# Fitting a minibinder to a DUF3368 surface

How can a small helical protein cover a surface where nonpolar side chains lie among charged groups and exposed backbone? Burying hydrocarbon is generally favorable, but a polar group that loses its water needs a new partner. The site considered here, on a bacterial DUF3368 domain-containing protein, poses this problem for a 68-residue minibinder.

Target sequence: MIVSIADTGPLLHLHEAGVLHLLPLFAKVHVPSVVFQELQKHAPDIFNPDAIPWLTVFALTEKQERRARSWIEAGVIDRGEAGALALAEEQRKTQEIWFLTDDAAARLLAESLGIEVHGSLGVVLFAASQGLIGREEAERALRKLKESSLWLSTKVFASAWSALDEFFPKTG

Starting binder: SARERAYRRLRKAFRTLVRLRGEGPSPANKREGRRTRAVLRELAGDPDDDVRQLSALFFPYVTRFLAQ

A model of the two together, with the target as the first chain:
């Protein structure tokens, strides 16, 4: 099981694409309190303790809050991203983790810290690569992500689509 | 204030690196990367500890970008 520390974006985008259920198939999902509060505001029927028992909410320590605040005050990432990244920076010390974000700035900061980063698209592609979903389900998920609030360039979408040919090769 | 000016420079440098990461290394983008590296090097001497730490954090990334 991979520990995935999530920002708000990927969880909302995966929900919009109808594939939020893919995460607990291969990951334990951790979020800081600020991200959980944002999720509850956007989708309260989905993000509540009874509906998502596989999602663990963490209160940041004072040290983690100070760490996140320094990034927020510098204007490099927002509150949710900063909280999730501070949590990831600490939890990677004791376990293998992924930082989940769909934000380019948060991705660059996390990568600069040496943290492995994935987004909503990466979750779908990983699930497909592991045989957790078939080609038709993966294609539907990619189309729904393209139609979601997630911004995907034409090049990124085409690359993701082409990766399915590698996961589901045709026999000749 | 001096701290506010340093943060504006740091933020601009960071947002430039975010864009360069998305576009990839080209001769034009490498020139912009070198200018950004110079800004980060200057900010590494800033009196503010958070400015120094963030500038030092981004510096290895720009170095790797330029090596591509």
């Amino acid at each position: 099981m991979i520990v995935s520390i999530a920002d708000t974006g990927p969880l909302l985008h995966l929900h919009e694409a109808g594939v939020l259920h893919l995460l607990p198939l291969f990951a334990k999902v951790h979020v800081p309190s600020v991200v959980f509060q944002e999720l509850q505001k956007h989708a309260p029927d989905i993000f509540n303790p009874d509906a998502i028992p596989w999602l663990t909410v963490f209160a940041l320590t004072e040290k983690q809050e100070r760490r996140a605040r320094s990034w927020i005050e510098a204007g490099v990432i927002d509150r949710g991203e900063a909280g999730a990244l501070a949590l990831a920076e600490e939890q990677r010390k004791t376990q293998e983790i992924w930082f989940l974000t769909d934000d380019a700035a948060a991705r660059l900061l996390a990568e600069s810290l040496g943290i492995e980063v994935h987004g909503s698209l990466g979750v779908v592609l990983f699930a497909a690569s592991q045989g957790l979903i078939g080609r038709e389900e993966a294609e539907r998920a990619l189309r729904k992500l393209k139609e979601s609030s997630l911004w995907l360039s034409t090049k990124v979408f085409a690359s993701a689509w082409s990766a399915l040919d590698e996961f589901f090769p045709k026999t000749g | 204030s001096a701290r506010e000016r340093a943060y504006r420079r740091l933020r601009k440098a960071f947002r430039t690196l975010v864009r360069l990461r998305g576009e990839g290394p080209s001769p034009a983008n490498k020139r912009e990367g070198r200018r950004t590296r110079a800004v980060l090097r200057e900010l590494a001497g800033d009196p503010d500890d958070d400015v120094r730490q963030l500038s030092a954090l981004f510096f290895p990334y720009v170095t790797r970008f330029l090596a591509q």

One part of the target site runs from helical Arg67 through Glu73 and Ala74 into a loop containing Gly75 and Val76. The other is a helical stretch from Ala104 to Leu113, mixing leucines and alanines with Arg107, Glu111 and Ser112. The binder meets this surface with helices 1 and 3.

All structures and binding effects described here are computed predictions, not laboratory measurements. Each variant makes one mutation in the running best, initially the starting binder, and is compared with it.

## 1. F58I

What happens when isoleucine replaces Phe58 in binder helix 3?

Result: The modelled interface improves greatly, and F58I enters the running best. Phe58 rests against target Leu109, whereas Ile58 only grazes target Ser112. The gains appear elsewhere: binder Leu17 reaches target Leu108, and binder Tyr61 meets target Glu111 and hydrogen-bonds to its backbone. Binder Arg21 also leaves the like-charged target Arg107. The smaller side chain may let both helices settle more favorably.

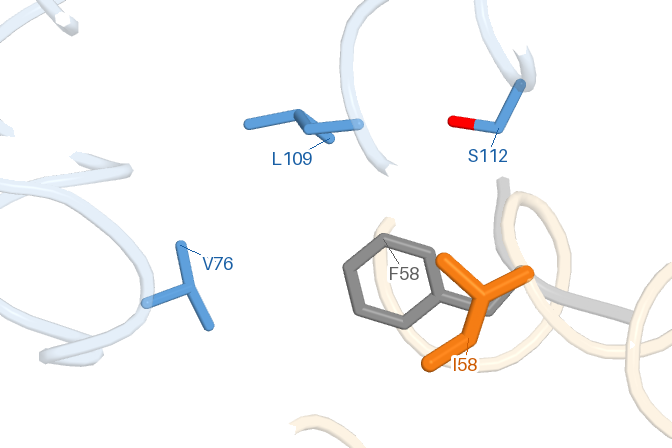
F58I near target Val76, Leu109 and Ser112, with the old side chain gray, the new one orange and target residues blue. Only one of the repeated predictions is pictured each time, with dashes for its possible hydrogen bonds; the text counts only contacts that most of the models share.

## 2. F14I

How does the same exchange fare at Phe14, in binder helix 1?

Result: Predicted affinity decreases sharply, so Phe14 stays. Its ring spans target Val76, Ala105, Leu108 and Leu109, linking the loop to the helix. Isoleucine retains only Val76. Binder Ile58 picks up target Leu108, but this apparently cannot replace the ring's broad nonpolar coverage.

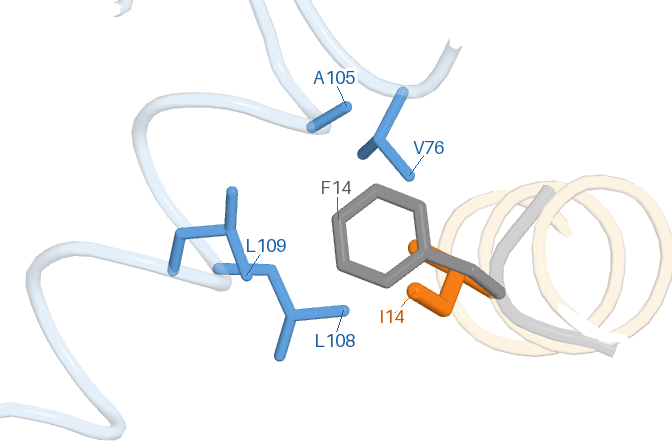
F14I beside target Val76, Ala105, Leu108 and Leu109.

## 3. L57I

Does it matter if Leu57 in binder helix 3 becomes its isomer, isoleucine?

Result: The mutation is predicted to impair binding and is dropped. Both side chains lie against target Ser112 and Leu113, so the contacts do not explain the difference. Isoleucine branches closer to the backbone, which may suit the helix or the local fit less well.

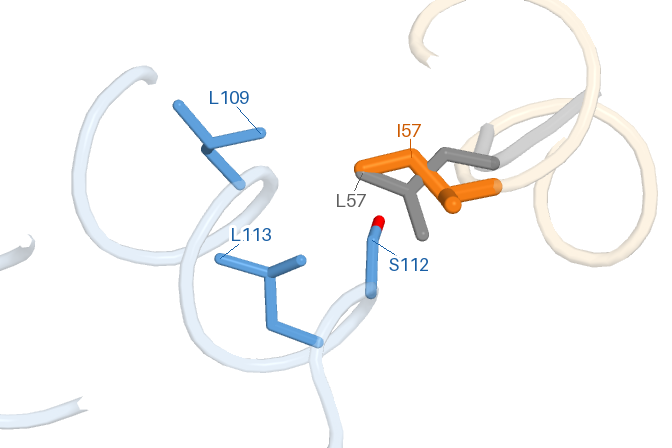
L57I with target Leu109, Ser112 and Leu113.

## 4. R11Y

What follows from exchanging Arg11 in binder helix 1 for tyrosine?

Result: The calculation disfavors this variant, and Arg11 remains. Either residue touches target Gly75, but with tyrosine, binder Arg15 loses its hydrogen bond to the Gly75 backbone. A rigid ring one helical turn away may disturb that polar contact.

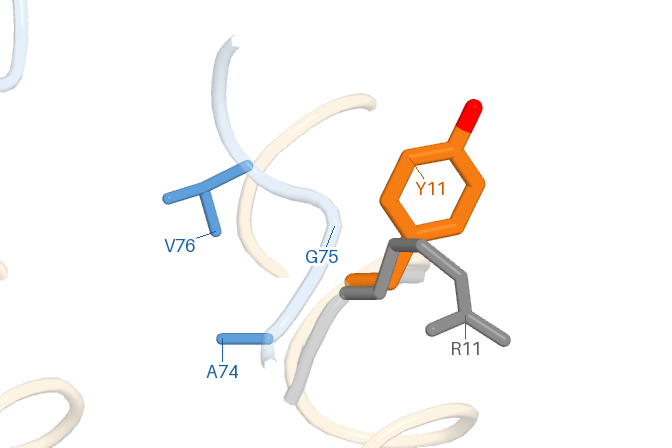
R11Y alongside target Ala74, Gly75 and Val76.

## 5. F14H

How does histidine compare with Phe14 in binder helix 1?

Result: It is predicted to be severely damaging, and the running best keeps phenylalanine. Phe14 sits among target Val76, Ala105, Leu108 and Leu109, while the histidine variant cannot be placed reliably, leaving its contacts unknown. A smaller, polar ring is plausibly a poor match for this hydrocarbon patch.

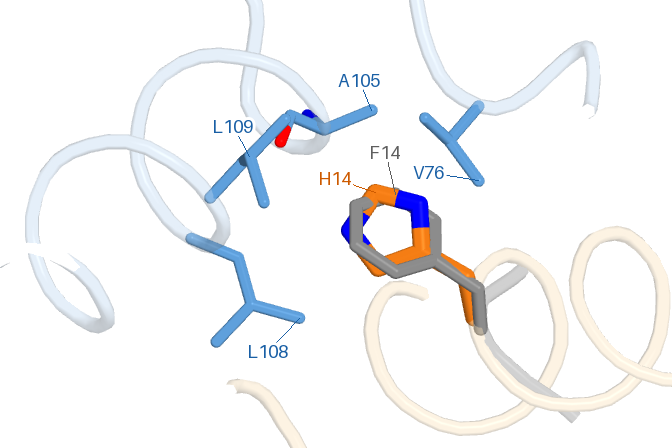
F14H with target Val76, Ala105, Leu108 and Leu109.

## 6. R37Q

What is the effect of turning Arg37 in binder helix 2 into glutamine?

Result: Predicted affinity increases, and R37Q is carried forward with F58I. Neither residue makes a lasting contact with the target, so the interface offers no direct explanation. Removing a positive charge from this arginine-rich binder might ease internal repulsion, but that is conjecture.

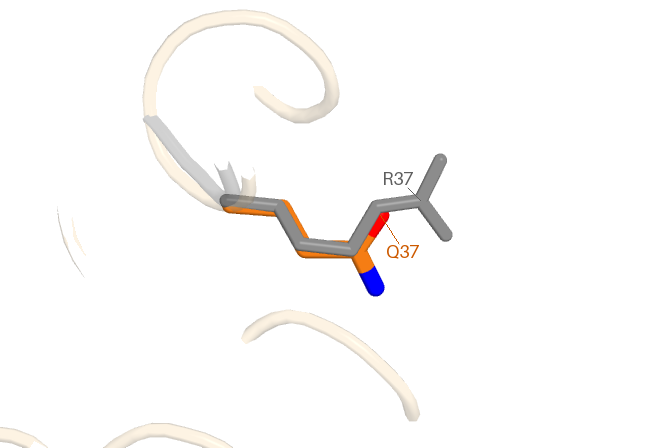
R37Q, with no target residue close enough to be drawn.

## 7. I58F

With Gln37 in place, what happens if position 58 in binder helix 3 returns to phenylalanine?

Result: The modelled interface deteriorates, so Ile58 is retained. The ring recovers target Leu109, but binder Leu17 loses target Leu108, binder Tyr61 loses its contact and hydrogen bond with target Glu111, and binder Arg21 again approaches target Arg107. This reversal of variant 1 supports the idea that position 58 acts through other binder residues.

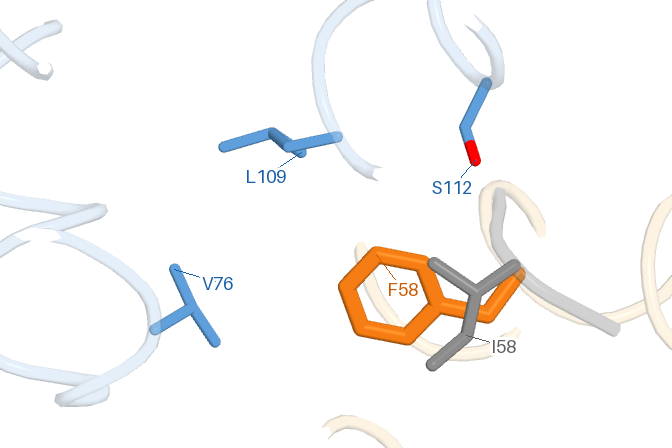
I58F near target Val76, Leu109 and Ser112.

## 8. F14I

How does isoleucine at position 14 of helix 1 fare in the binder carrying Gln37?

Result: The calculation strongly disfavors it, and Phe14 stays. As in variant 2, the position keeps target Val76 but gives up Ala105, Leu108 and Leu109, while binder Ile58 gains target Leu108. The change in helix 2 does not appear to lessen the need for the ring.

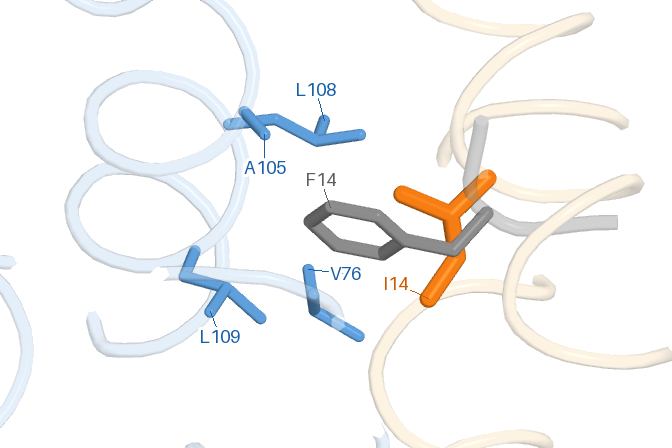
F14I shown with target Val76, Ala105, Leu108 and Leu109.

## 9. L57I

What does L57I, in binder helix 3, do in this same background?

Result: Predicted affinity decreases again, leaving the running best unchanged. Target Ser112 and Leu113 remain in contact with either isomer. The repeated outcome suggests a preference for leucine's shape that the contacts alone do not reveal.

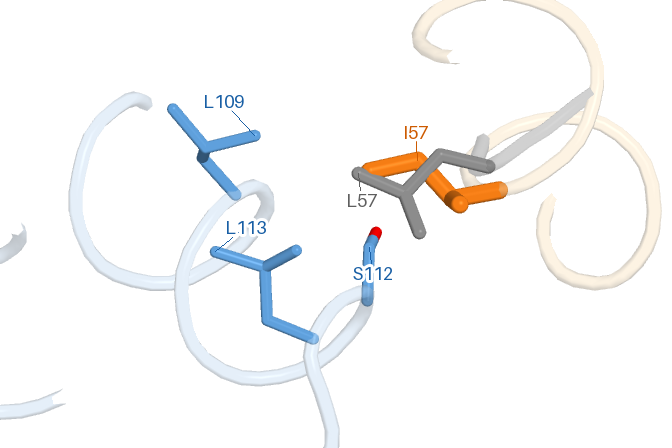
L57I beside target Leu109, Ser112 and Leu113.

## 10. Q53F

What comes of placing phenylalanine at Gln53 in binder helix 3?

Result: The mutation is predicted to impair binding greatly and is set aside. Gln53 has no persistent partner on the target, whereas Phe53 leans against target Arg67. Aromatic rings can pair well with arginine, but here the cost of a bulky, perhaps partly exposed nonpolar group may outweigh that. An added contact need not make a better design.

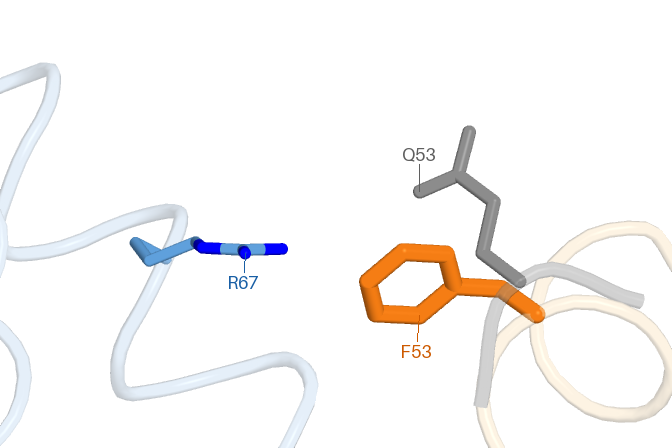
Q53F next to target Arg67.

## 11. Y7R

How does the design respond when Tyr7 in binder helix 1 becomes arginine?

Result: The change is predicted to be advantageous, and Y7R joins F58I and R37Q in the running best. Tyrosine lies against target Glu73 and Ala74, while arginine only brushes these and Ser70. A flexible, positive side chain may suit the surroundings of acidic Glu73, although no salt bridge from Arg7 is seen.

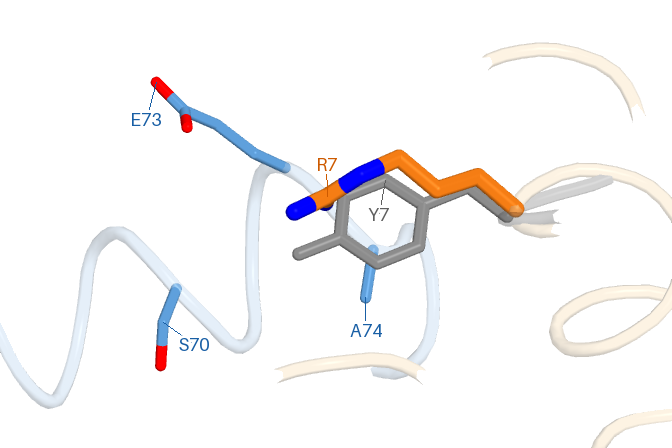
Y7R with target Ser70, Glu73 and Ala74.

## 12. F14I

With Arg7 now on binder helix 1, what does F14I do two turns along?

Result: The modelled interface deteriorates markedly, and Phe14 is kept. Of the ring's target partners, isoleucine again holds only Val76. Binder Arg7 settles against target Glu73 and Ala74 and hydrogen-bonds to the Glu73 backbone, but binder Arg15 loses its bond to target Gly75, and binder Arg21 leaves target Leu108. Gains at the edge seem unable to repay losses at the nonpolar center.

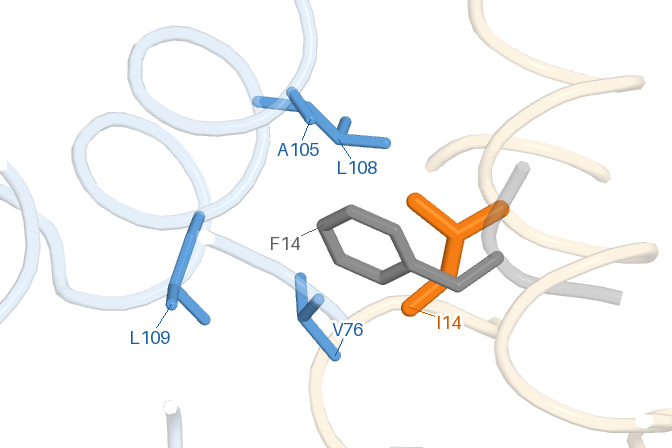
F14I among target Val76, Ala105, Leu108 and Leu109.

## 13. L57A

What if Leu57 in binder helix 3 is shortened to alanine?

Result: Predicted affinity falls steeply, so leucine remains. Alanine scarcely reaches target Ser112 and Leu113, which leucine covers. Binder Arg15 and Tyr61 lose their hydrogen bonds to the target backbone, and binder Leu17 loses target Leu108. Meanwhile, binder Asp50 meets target Ser70 and binder Arg21 moves against the like-charged target Arg107. Since alanine favors helices, the likelier cause is lost bulk that helps seat the whole binder.

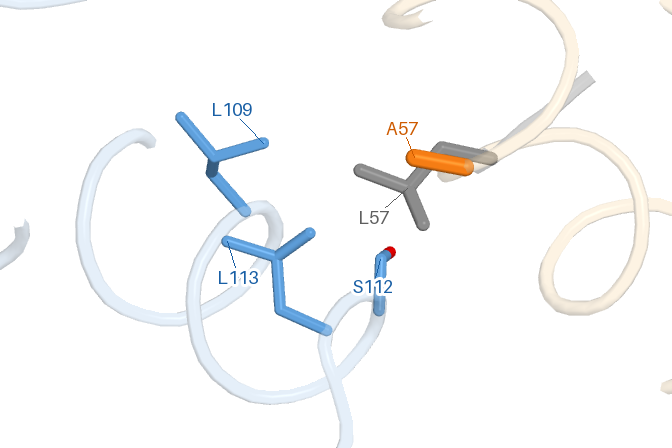
L57A near target Leu109, Ser112 and Leu113.

## 14. R21K

How does lysine compare with Arg21 in binder helix 1?

Result: The exchange is predicted to be highly damaging and is not kept. Lysine preserves the salt bridge to target Glu111 but lacks arginine's contact with target Leu108. Binder Leu17 also loses Leu108, and binder Arg15 and Tyr61 lose their hydrogen bonds to the target backbone, though binder Asp50 gains target Ser70. Charge alone appears insufficient, and arginine's longer reach and flat end probably matter too.

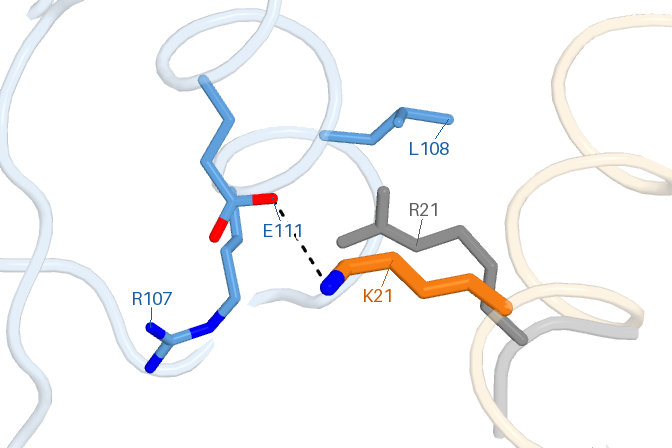
R21K with target Arg107, Leu108 and Glu111.

## 15. Y61H

What happens when histidine takes the place of Tyr61 in binder helix 3?

Result: The mutation is predicted to be tolerated, with no clear gain, so the running best keeps Tyr61. Both rings contact target Leu108, Glu111 and Ser112, and histidine trades the hydrogen bond to the Glu111 backbone for one to Ser112. Elsewhere, binder Arg7 gains a bond to the backbone of target Glu73, while binder Phe14 loses target Leu109. These changes may roughly cancel.

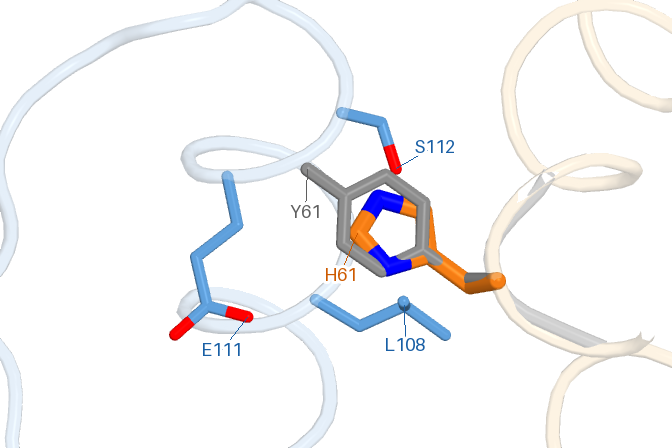
Y61H beside target Leu108, Glu111 and Ser112.

## 16. R7N

What is the effect of asparagine in place of Arg7 in binder helix 1?

Result: This variant is disfavored by the calculation, and Arg7 stays. Asparagine keeps light contact with target Glu73 and Ala74 but no longer reaches Ser70. Binder Arg3 gains a salt bridge to target Glu73 and binder Leu54 meets target Val76, so the contacts do not readily explain the decline. With both tyrosine and asparagine trailing arginine, a long, positive side chain may be what counts.

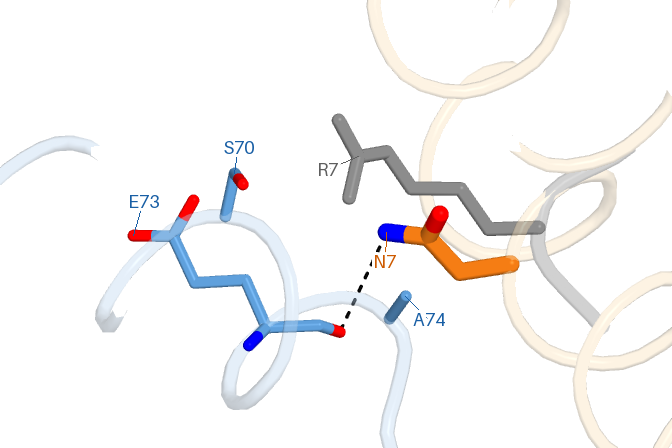
R7N near target Ser70, Glu73 and Ala74.

## 17. P60R

What follows when Pro60 in binder helix 3 becomes arginine?

Result: The modelled interface deteriorates substantially, and proline is retained. Pro60 has no stable target contact, and Arg60 only skims target Ser112. Binder Asp50 gains target Ser70, but binder Tyr61 loses target Glu111 and Ser112, including its hydrogen bond. Although proline often disrupts helices, here it may shape the backbone in a way that positions its neighbor.

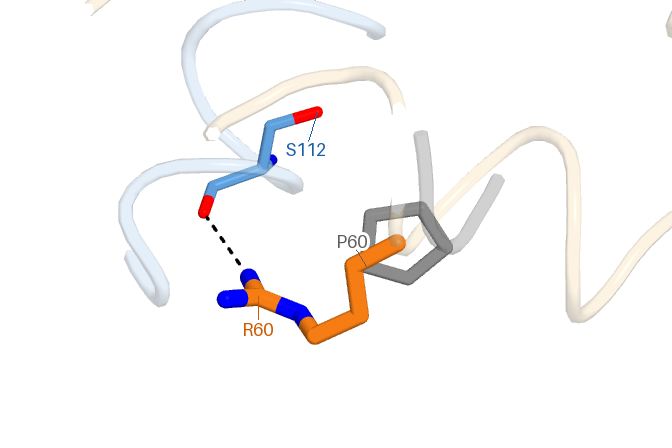
P60R next to target Ser112.

## 18. D49E

Does lengthening Asp49 to glutamate in binder helix 3 make a difference?

Result: Predicted affinity is essentially unchanged, and Asp49 stays. Neither residue engages the target consistently, and both carry a negative charge, which fits the neutral outcome.

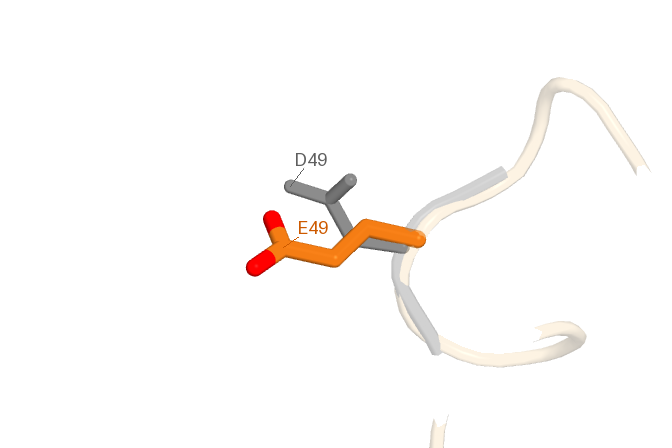
D49E, with no target residue near enough to be drawn.

## What this target wants from a binder

The best design overall carries Y7R, R37Q and F58I. The calculation strongly favors it over the starting binder, and its interface is predicted with confidence.

Final binder: SARERARRRLRKAFRTLVRLRGEGPSPANKREGRRTQAVLRELAGDPDDDVRQLSALIFPYVTRFLAQ

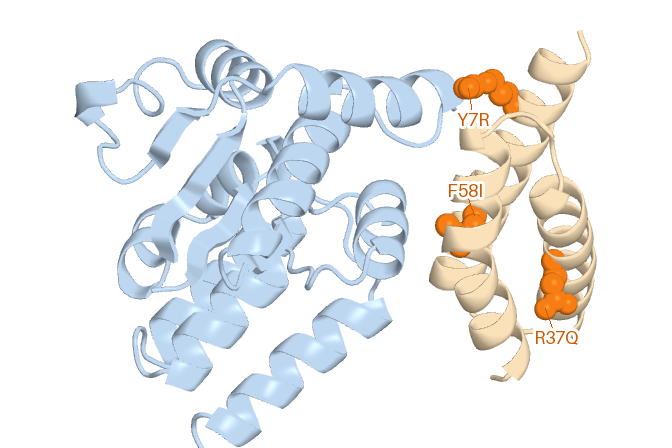
The final complex, with the target pale blue, the binder pale orange and the side chains changed by Y7R, R37Q and F58I as orange spheres.

The predictions favor a nonpolar center built on binder Phe14, whose broad ring bridges target Val76 and the helical patch around Leu108. Binder Leu17 and Val18 add to that coverage and Leu54 meets target Trp71, although these positions are not varied. At binder position 57, leucine is preferred over both isoleucine and alanine against target Ser112 and Leu113.

Around the center, the predictions favor side chains that combine close fit with polar interactions. Binder Arg21 covers target Leu108 while pairing with Glu111, and binder Arg11 and Arg15 engage the target loop at Gly75. Binder position 61 accepts either tyrosine or histidine as a hydrogen-bonding ring. Binder residues with little or no direct contact also matter, with the calculation preferring Arg7, Gln37, Ile58 and Pro60.

In the binder, the predictions argue against a smaller or more polar residue at 14, a shortened or β-branched one at 57, lysine at 21, arginine at 60, and the aromatic rings tried at 7, 11, 53 and 58. They favor judging each side chain by its effect on the whole interface as well as by what it touches.